# Mutating a nanobody against a death-on-curing family toxin

The target was a death-on-curing family toxin of a type II toxin-antitoxin system, from an unclassified Methanoregula.

Target sequence: MKAGILSEKEITAREIIEIHADILRDFGGTSGIRDTGTLDYVIYQVNRSRKVIRKSSIILHGIATGHPFVDGNKRTAFVAADNLVRDQGYLISATDEEVVSFMIEVAEYKHTRESVETWLKEKTGL

Starting nanobody, numbered sequentially along the chain: EVQLQESGGGLVQAGGSLRLSCAASGSISSALAMGWYRQAPGKQREVVAVILKSGRTNYVDSVKGRFTISRDNAKNTVYLQMNSLKPEDTAVYYCNVKWSDDVDDQEWGKGTLVTVSS

Structure prediction before any mutation:
Amino acid sequence: MKAGILSEKEITAREIIEIHADILRDFGGTSGIRDTGTLDYVIYQVNRSRKVIRKSSIILHGIATGHPFVDGNKRTAFVAADNLVRDQGYLISATDEEVVSFMIEVAEYKHTRESVETWLKEKTGL
Amino acid sequence: EVQLQESGGGLVQAGGSLRLSCAASGSISSALAMGWYRQAPGKQREVVAVILKSGRTNYVDSVKGRFTISRDNAKNTVYLQMNSLKPEDTAVYYCNVKWSDDVDDQEWGKGTLVTVSS
Repeated sequence: MKAGILSEKEITAREIIEIHADILRDFGGTSGIRDTGTLDYVIYQVNRSRKVIRKSSIILHGIATGHPFVDGNKRTAFVAADNLVRDQGYLISATDEEVVSFMIEVAEYKHTRESVETWLKEKTGL
Repeated sequence: EVQLQESGGGLVQAGGSLRLSCAASGSISSALAMGWYRQAPGKQREVVAVILKSGRTNYVDSVKGRFTISRDNAKNTVYLQMNSLKPEDTAVYYCNVKWSDDVDDQEWGKGTLVTVSS
């Protein structure tokens, strides 16, 4: 059996919203979606790519910089990207400190989507 | 197209060990990554261990220190040594080869059942 189902699964806004809700439950913060249009745009772009790491970079960068939620954007961005990488059969190998430092840099607009992609390739070994 | 054949599954008591093998019908030396995945009843398939072309390995947290992935390119075979098995490790284990970062550029094995009894 080919694994085409796994490789062609589309990401939905509902899945990202569920991740965000779990994060607020665990870490606190003000709930709510600040901008549904921003989230929809990120999802649209993700689903146009077939490349695992590119898809993850779009999610990570788009959520961390676009702030579709009131709170928890950095953590939601990373968890969503990490979930997608794992769903597609890869693992991000980075320490908690490396992740925190990187996500702060992304949220401060120090990384392009392309440099996020490079970081993810390095941390998955691709 | 390369075909993958898993072997080594079976029934084992908790605390026991199993070694899974995945024999490929052709060369795996150019593969970007090979890995082991598992699917427990009613759950989605999850990655367990990955070995990259460079030899670098990655593991899901729940198996770190207990499982070891390795590959033998000369034999076109990938292994998963599973030690200190727990009932939670019960699943069908699948071998996978990824030729590139494209989500479609991969092959899957048929799976081998591992059952860990308490």

All structures and binding effects were predicted from computer models, not measured.

## 1. p.Tyr59Gly

Tyr59, in the nanobody's CDR2, only grazed target Leu91. For the p.Tyr59Gly variant, predicted affinity held steady, and the starting design remained the reference. Glycine kept the marginal contact, although binder Lys98 and Trp108 lost contacts with target Gly89 and Ala3, respectively. The ring apparently contributed little.

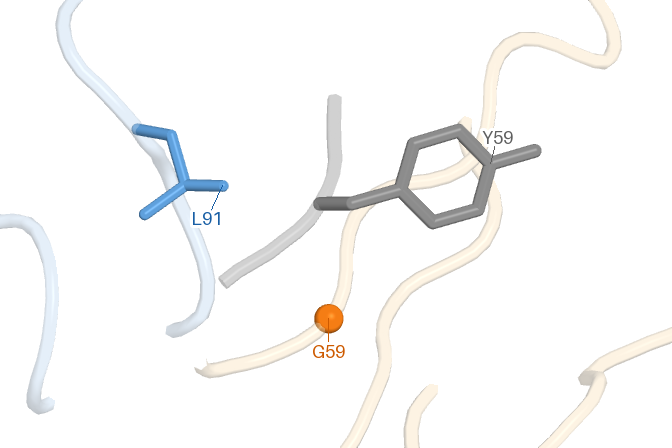
Position 59 in p.Tyr59Gly beside target Leu91, with the old side chain gray, the new one orange and target residues blue. Only one of the repeated predictions is pictured each time, with dashes for its possible hydrogen bonds; a bond that most other predictions lack is treated as absent in the text.

## 2. p.Asp101Trp

In CDR3, Asp101 rested against target Lys51 and made a backbone-to-backbone hydrogen bond with Val52. The p.Asp101Trp mutation was expected to weaken the complex and was dropped. The variant could not be placed reliably on the target. A bulky, uncharged ring may fit poorly beside this lysine and backbone pairing.

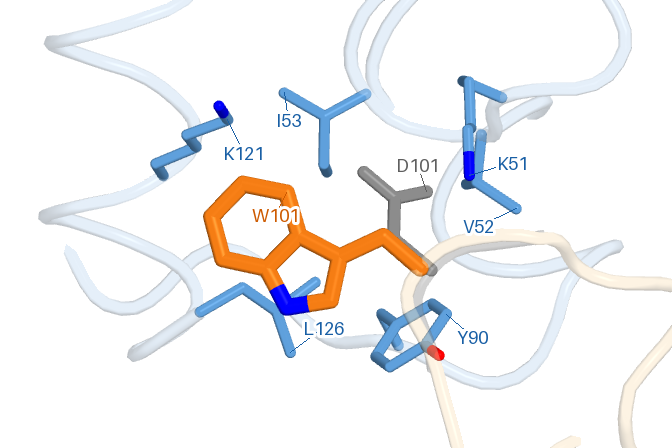
The p.Asp101Trp variant laid onto the reference pose, near target Lys51, Val52 and Lys121.

## 3. p.Ser100Gly

Ser100, also in CDR3, brushed target Tyr90. The computed verdict on p.Ser100Gly was detrimental, so serine stayed. No dependable binding pose emerged. Losing so faint a contact hardly explains this, but glycine may have made the loop too flexible.

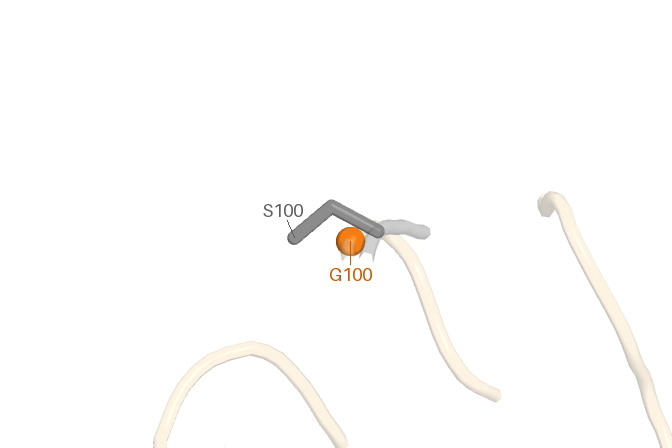
The site of p.Ser100Gly, with no target residue close enough to draw.

## 4. p.Arg56Asn

Arg56 in CDR2 hydrogen-bonded to the backbone of target Glu122 and Lys123. After p.Arg56Asn, the predicted strength of the interaction was undisturbed, and the reference stood.

Asn56 found no lasting partner, and the pose shifted. Binder contacts with target Leu91 and Gly125 were among those lost, while binder Val50, Leu52 and Lys98 gained contacts along target Gln88 to Tyr90. Either the arginine's bonds mattered little or the rearrangement compensated.

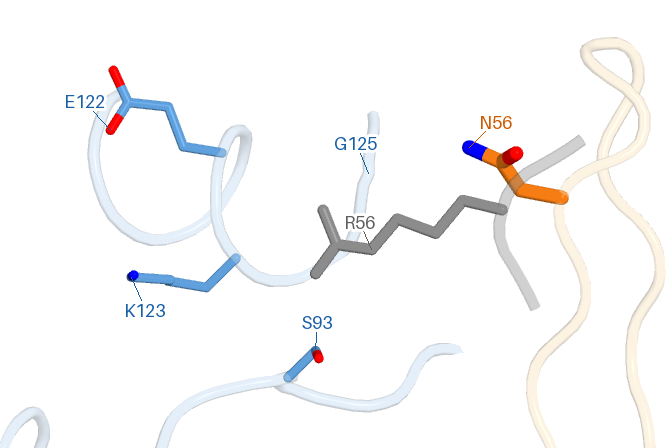
Position 56 in p.Arg56Asn, with target Glu122, Lys123 and Gly125.

## 5. p.Asn58Gly

Asn58 in CDR2 lay against target Leu91. For p.Asn58Gly, predicted affinity declined, and the mutation was discarded. The variant's placement was uncertain. Removing the side chain probably cost the contact with Leu91 and may have loosened the binder's backbone.

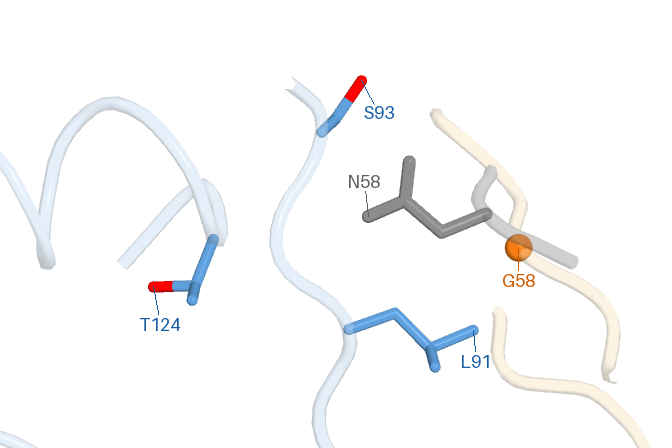
Position 58 in p.Asn58Gly, with target Leu91, Ser93 and Thr124.

## 6. p.Asp101Tyr

This variant put tyrosine in place of Asp101, the CDR3 partner of target Lys51 and Val52. The p.Asp101Tyr mutation was expected to weaken the complex, so aspartate remained. As with tryptophan, no trustworthy pose was found, suggesting a site that disfavors aromatic bulk, needs the negative charge, or both.

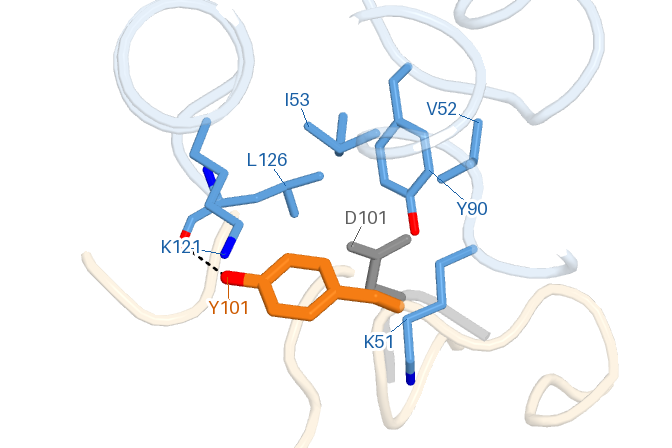
Position 101 in p.Asp101Tyr, with target Lys51, Val52 and Lys121.

## 7. p.Ser100Val

Valine replaced Ser100, which had only a glancing contact with target Tyr90. The computed verdict on p.Ser100Val was inconsequential, leaving the reference in place.

Valine also just brushed Tyr90, while binder Asp101 lost its backbone bond to target Val52 and Val103 lost contact with that residue. Since valine was tolerated and glycine was not, position 100 may need a side chain mainly to restrain the loop.

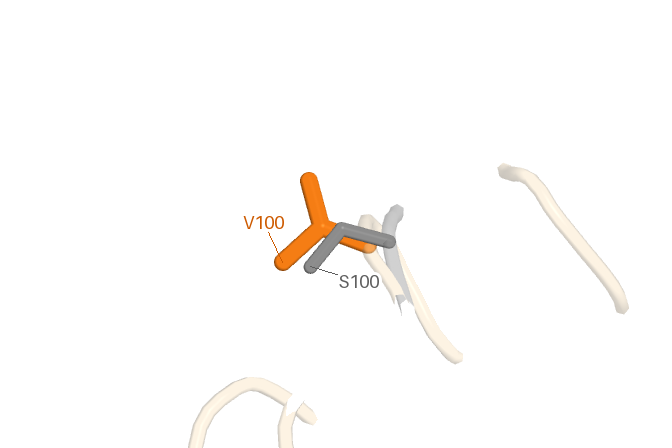
The site of p.Ser100Val, with no target residue within drawing range.

## 8. p.Asp101Glu

Here Asp101, still against target Lys51 and backbone-paired with Val52, was lengthened by one methylene group. With p.Asp101Glu, the modelled interaction was reinforced, and this variant became the reference.

Glu101 kept both contacts and added a salt bridge to target Lys121. Binder Asn58 also gained a hydrogen bond to the backbone of target Thr124. The extra reach probably carried the charge to Lys121, a pairing that neither aromatic residue could offer.

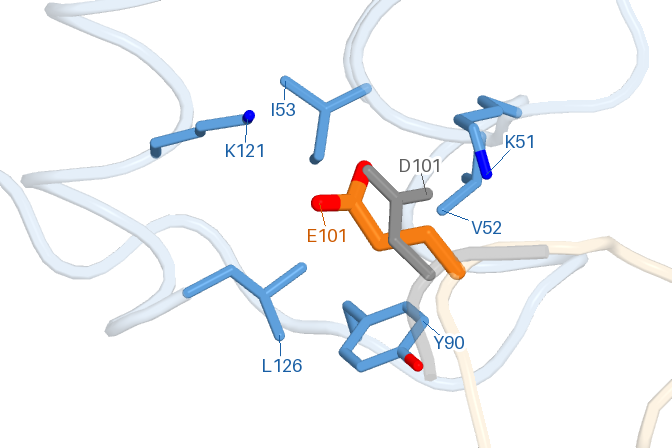
Position 101 in p.Asp101Glu, with target Lys51, Val52 and Lys121.

## 9. p.Arg56Phe

In the new reference, Arg56 bonded to the backbone of target Glu122 and Lys123 and touched Gly125. For p.Arg56Phe, predicted affinity improved, and the mutation was carried forward.

Phe56 lay across target Thr124 and Gly125, and binder Leu52 gained contact with Leu126, although the bond from Asn58 to Thr124 disappeared. A flat ring can cover the backbone that a glycine leaves exposed. Given the neutral asparagine result, covering this surface seemed more valuable than hydrogen bonding here.

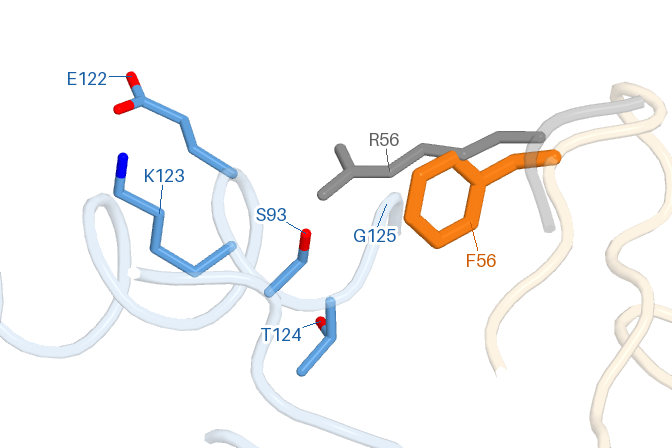
Position 56 in p.Arg56Phe, with target Glu122 to Gly125.

## 10. p.Lys98Glu

Lys98 in CDR3 hydrogen-bonded to the backbone of target Gln88 and leaned on Tyr90. The p.Lys98Glu mutation was expected to weaken the complex severely and was rejected. The model settled on no credible pose. A carboxylate cannot donate a hydrogen bond as lysine does, and would probably be repelled by a backbone carbonyl.

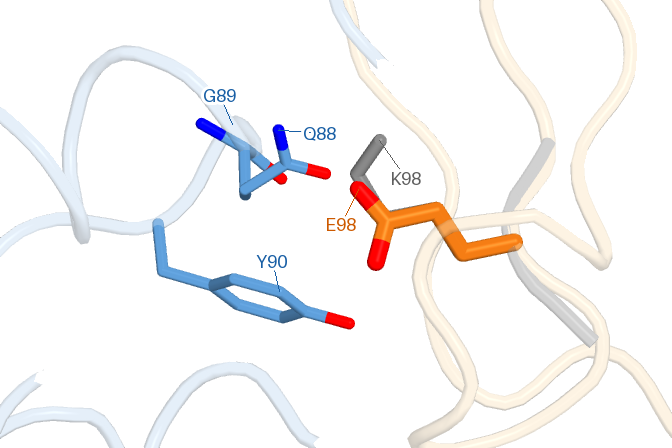
The p.Lys98Glu variant laid onto the reference pose, beside target Gln88, Gly89 and Tyr90.

## 11. p.Leu52Ile

Leu52 in CDR2 nestled against target Tyr90, Gly125 and Leu126. The computed verdict on p.Leu52Ile was beneficial, making this variant the reference. Isoleucine touched the same residues, so the contacts alone did not explain the gain. Its branching nearer the backbone may have suited this hydrophobic patch.

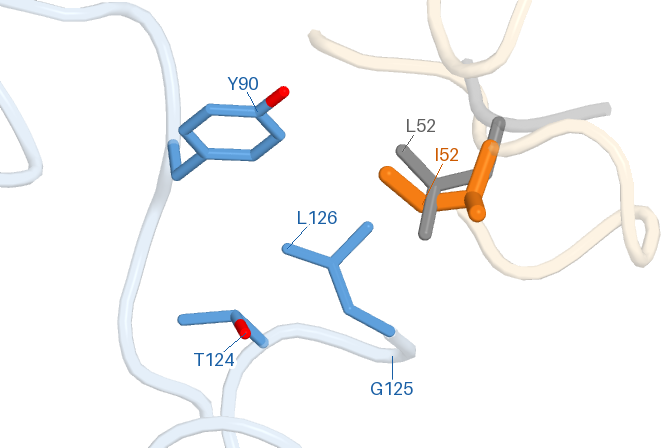
Position 52 in p.Leu52Ile, with target Tyr90, Gly125 and Leu126.

## 12. p.Lys98Asn

Lys98, bonded to the backbone of target Gln88 and resting on Tyr90, was now exchanged for a neutral amide. With p.Lys98Asn, the modelled interaction was reinforced, and the reference was updated.

Asn98 preserved those contacts and added hydrogen bonds to the Gln88 and Tyr90 side chains. Elsewhere, binder Val60 reached target Leu91, Glu101 reached Ile53, and Val103 settled against Arg50. An amide both donates and accepts hydrogen bonds. Taken with glutamate's result, this suggested that the site needs a donor but no positive charge.

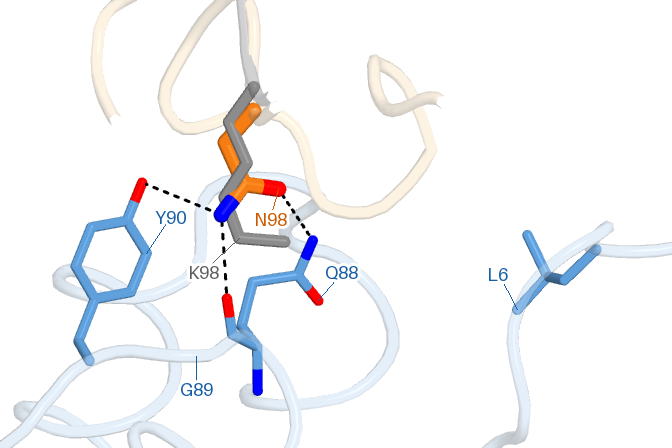
Position 98 in p.Lys98Asn, with target Gln88, Gly89 and Tyr90.

## 13. p.Tyr59Thr

Tyr59 still sat at the fringe of target Leu91. For p.Tyr59Thr, predicted affinity held steady, so tyrosine was retained. Threonine remained just as peripheral, and a new hydrogen bond from the backbone of binder Val103 to target Lys9 brought no evident benefit. As with glycine, the side chain at 59 seemed to matter little.

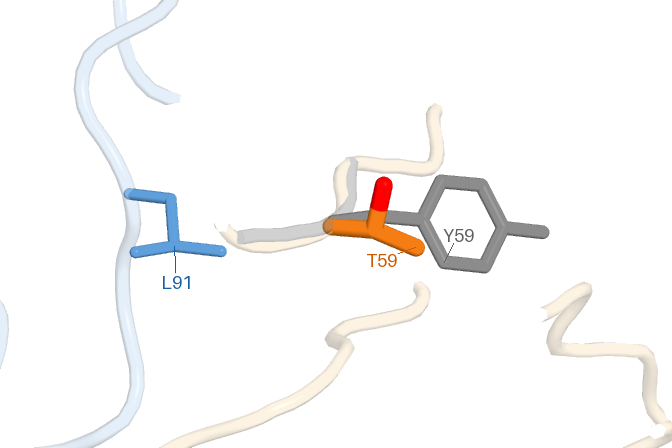
Position 59 in p.Tyr59Thr, beside target Leu91.

## 14. p.Asn58Arg

By now Asn58 both touched target Leu91 and hydrogen-bonded to its backbone. The p.Asn58Arg mutation was expected to weaken the complex greatly and was not kept. No reliable pose was obtained. Arginine was probably too long for this close approach, whereas glycine had offered no side chain to make it.

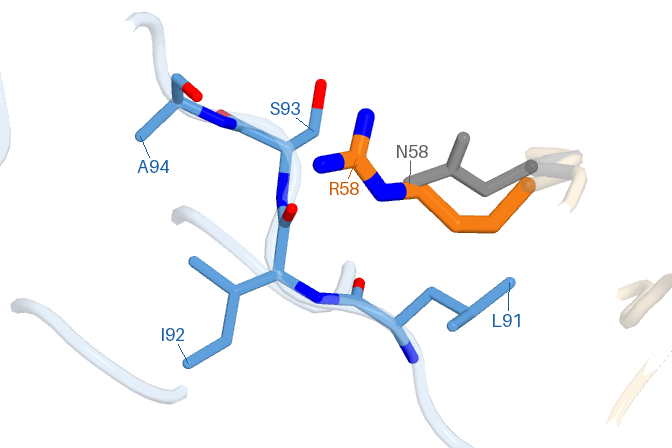
The p.Asn58Arg variant laid onto the reference pose, beside target Leu91 to Ala94.

## 15. p.Asp104Leu

Asp104 in CDR3 formed a salt bridge with target Arg50 but also pressed against the like-charged Glu8. The computed verdict on p.Asp104Leu was inconsequential, and the reference was unchanged. Leucine rested on target Leu6 and Arg50. Relief from repulsion and new nonpolar contact plausibly offset the lost salt bridge.

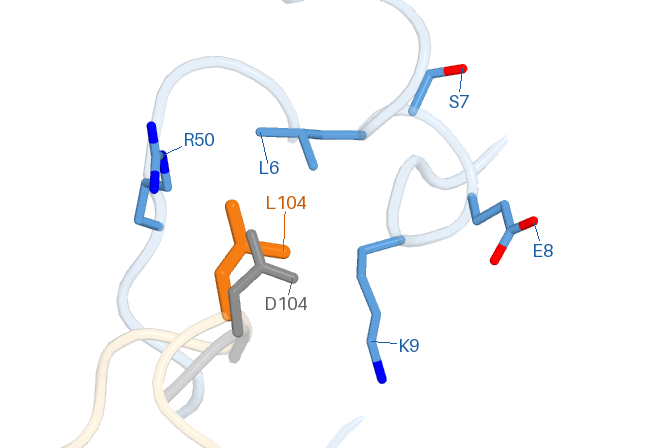
Position 104 in p.Asp104Leu, with target Leu6, Glu8 and Arg50.

## 16. p.Gln106Leu

Gln106 in CDR3 only skimmed target Gln88. With p.Gln106Leu, the modelled interaction was badly undermined, so glutamine stayed.

Leu106 made fuller contact with Gln88, but the framework's contacts changed. Binder Tyr37 traded its bond to the backbone of target Gln88 for one to Arg86, Val47 left Gly89, and Val60 left Leu91. New contacts from binder Val50 to Tyr90 and Asn58 to Ser93 evidently did not compensate. Leucine may have crowded the polar Gln88 and disturbed the wider fit.

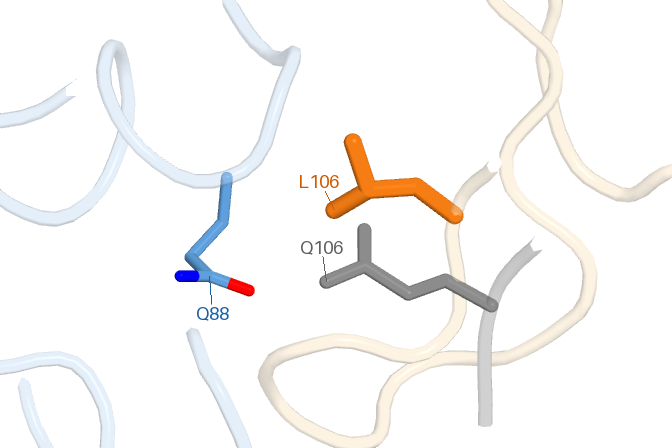
Position 106 in p.Gln106Leu, beside target Gln88.

## 17. p.Leu32Gly

Leu32 in CDR1 lay against target Leu126. For p.Leu32Gly, predicted affinity fell sharply, and leucine was retained. The variant had no well-defined placement. Glycine probably removed an important hydrophobic contact and may also have loosened CDR1.

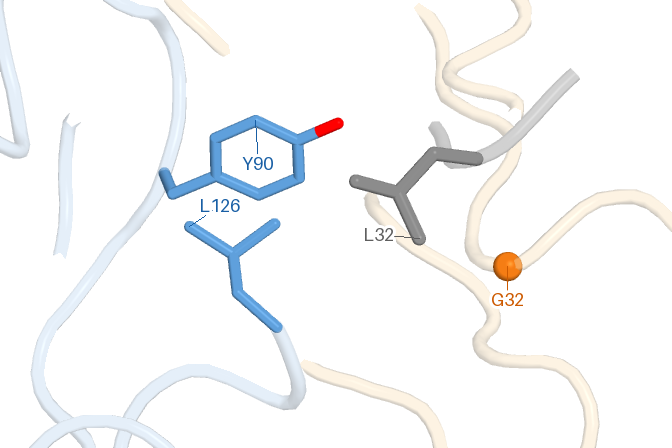
Position 32 in p.Leu32Gly, with target Tyr90 and Leu126.

## The resulting design

The best design was variant 12, combining p.Leu52Ile, p.Arg56Phe, p.Lys98Asn and p.Asp101Glu. It was predicted to bind far better than the starting nanobody, with a confidently modelled interface.

Final sequence: EVQLQESGGGLVQAGGSLRLSCAASGSISSALAMGWYRQAPGKQREVVAVIIKSGFTNYVDSVKGRFTISRDNAKNTVYLQMNSLKPEDTAVYYCNVNWSEDVDDQEWGKGTLVTVSS

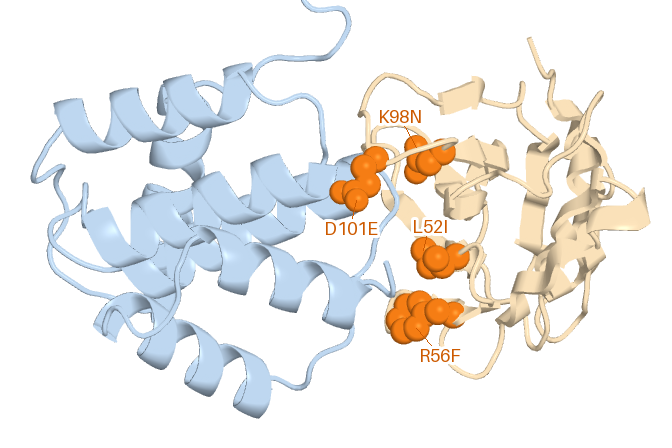
The final complex, with the target pale blue, the binder pale orange and side chains that differ from the start as orange spheres.

## What the target wants from a binder

The predictions favored hydrophobic cover for target Tyr90 and the Thr124 to Leu126 tail, supplied by binder Leu32, Ile52 and Phe56. Along the target's Gln88 to Leu91 stretch, they favored compact amides at binder positions 58 and 98. Framework Tyr37, Val47 and Val60 also met this stretch, though they were never mutated.

Near the target's basic residues, the predictions favored an acid at binder position 101 long enough to reach Lys121. Binder Asp102 and Asp104 paired with target Arg50, while the backbones of Glu101 and Val103 bonded to target Val52 and Arg50.

Positions 59 and 104 tolerated the replacements tried, and position 100 accepted valine. The predictions argued against glycine at 32, 58 or 100, arginine at 58, glutamate at 98, aromatic rings at 101 and leucine at 106.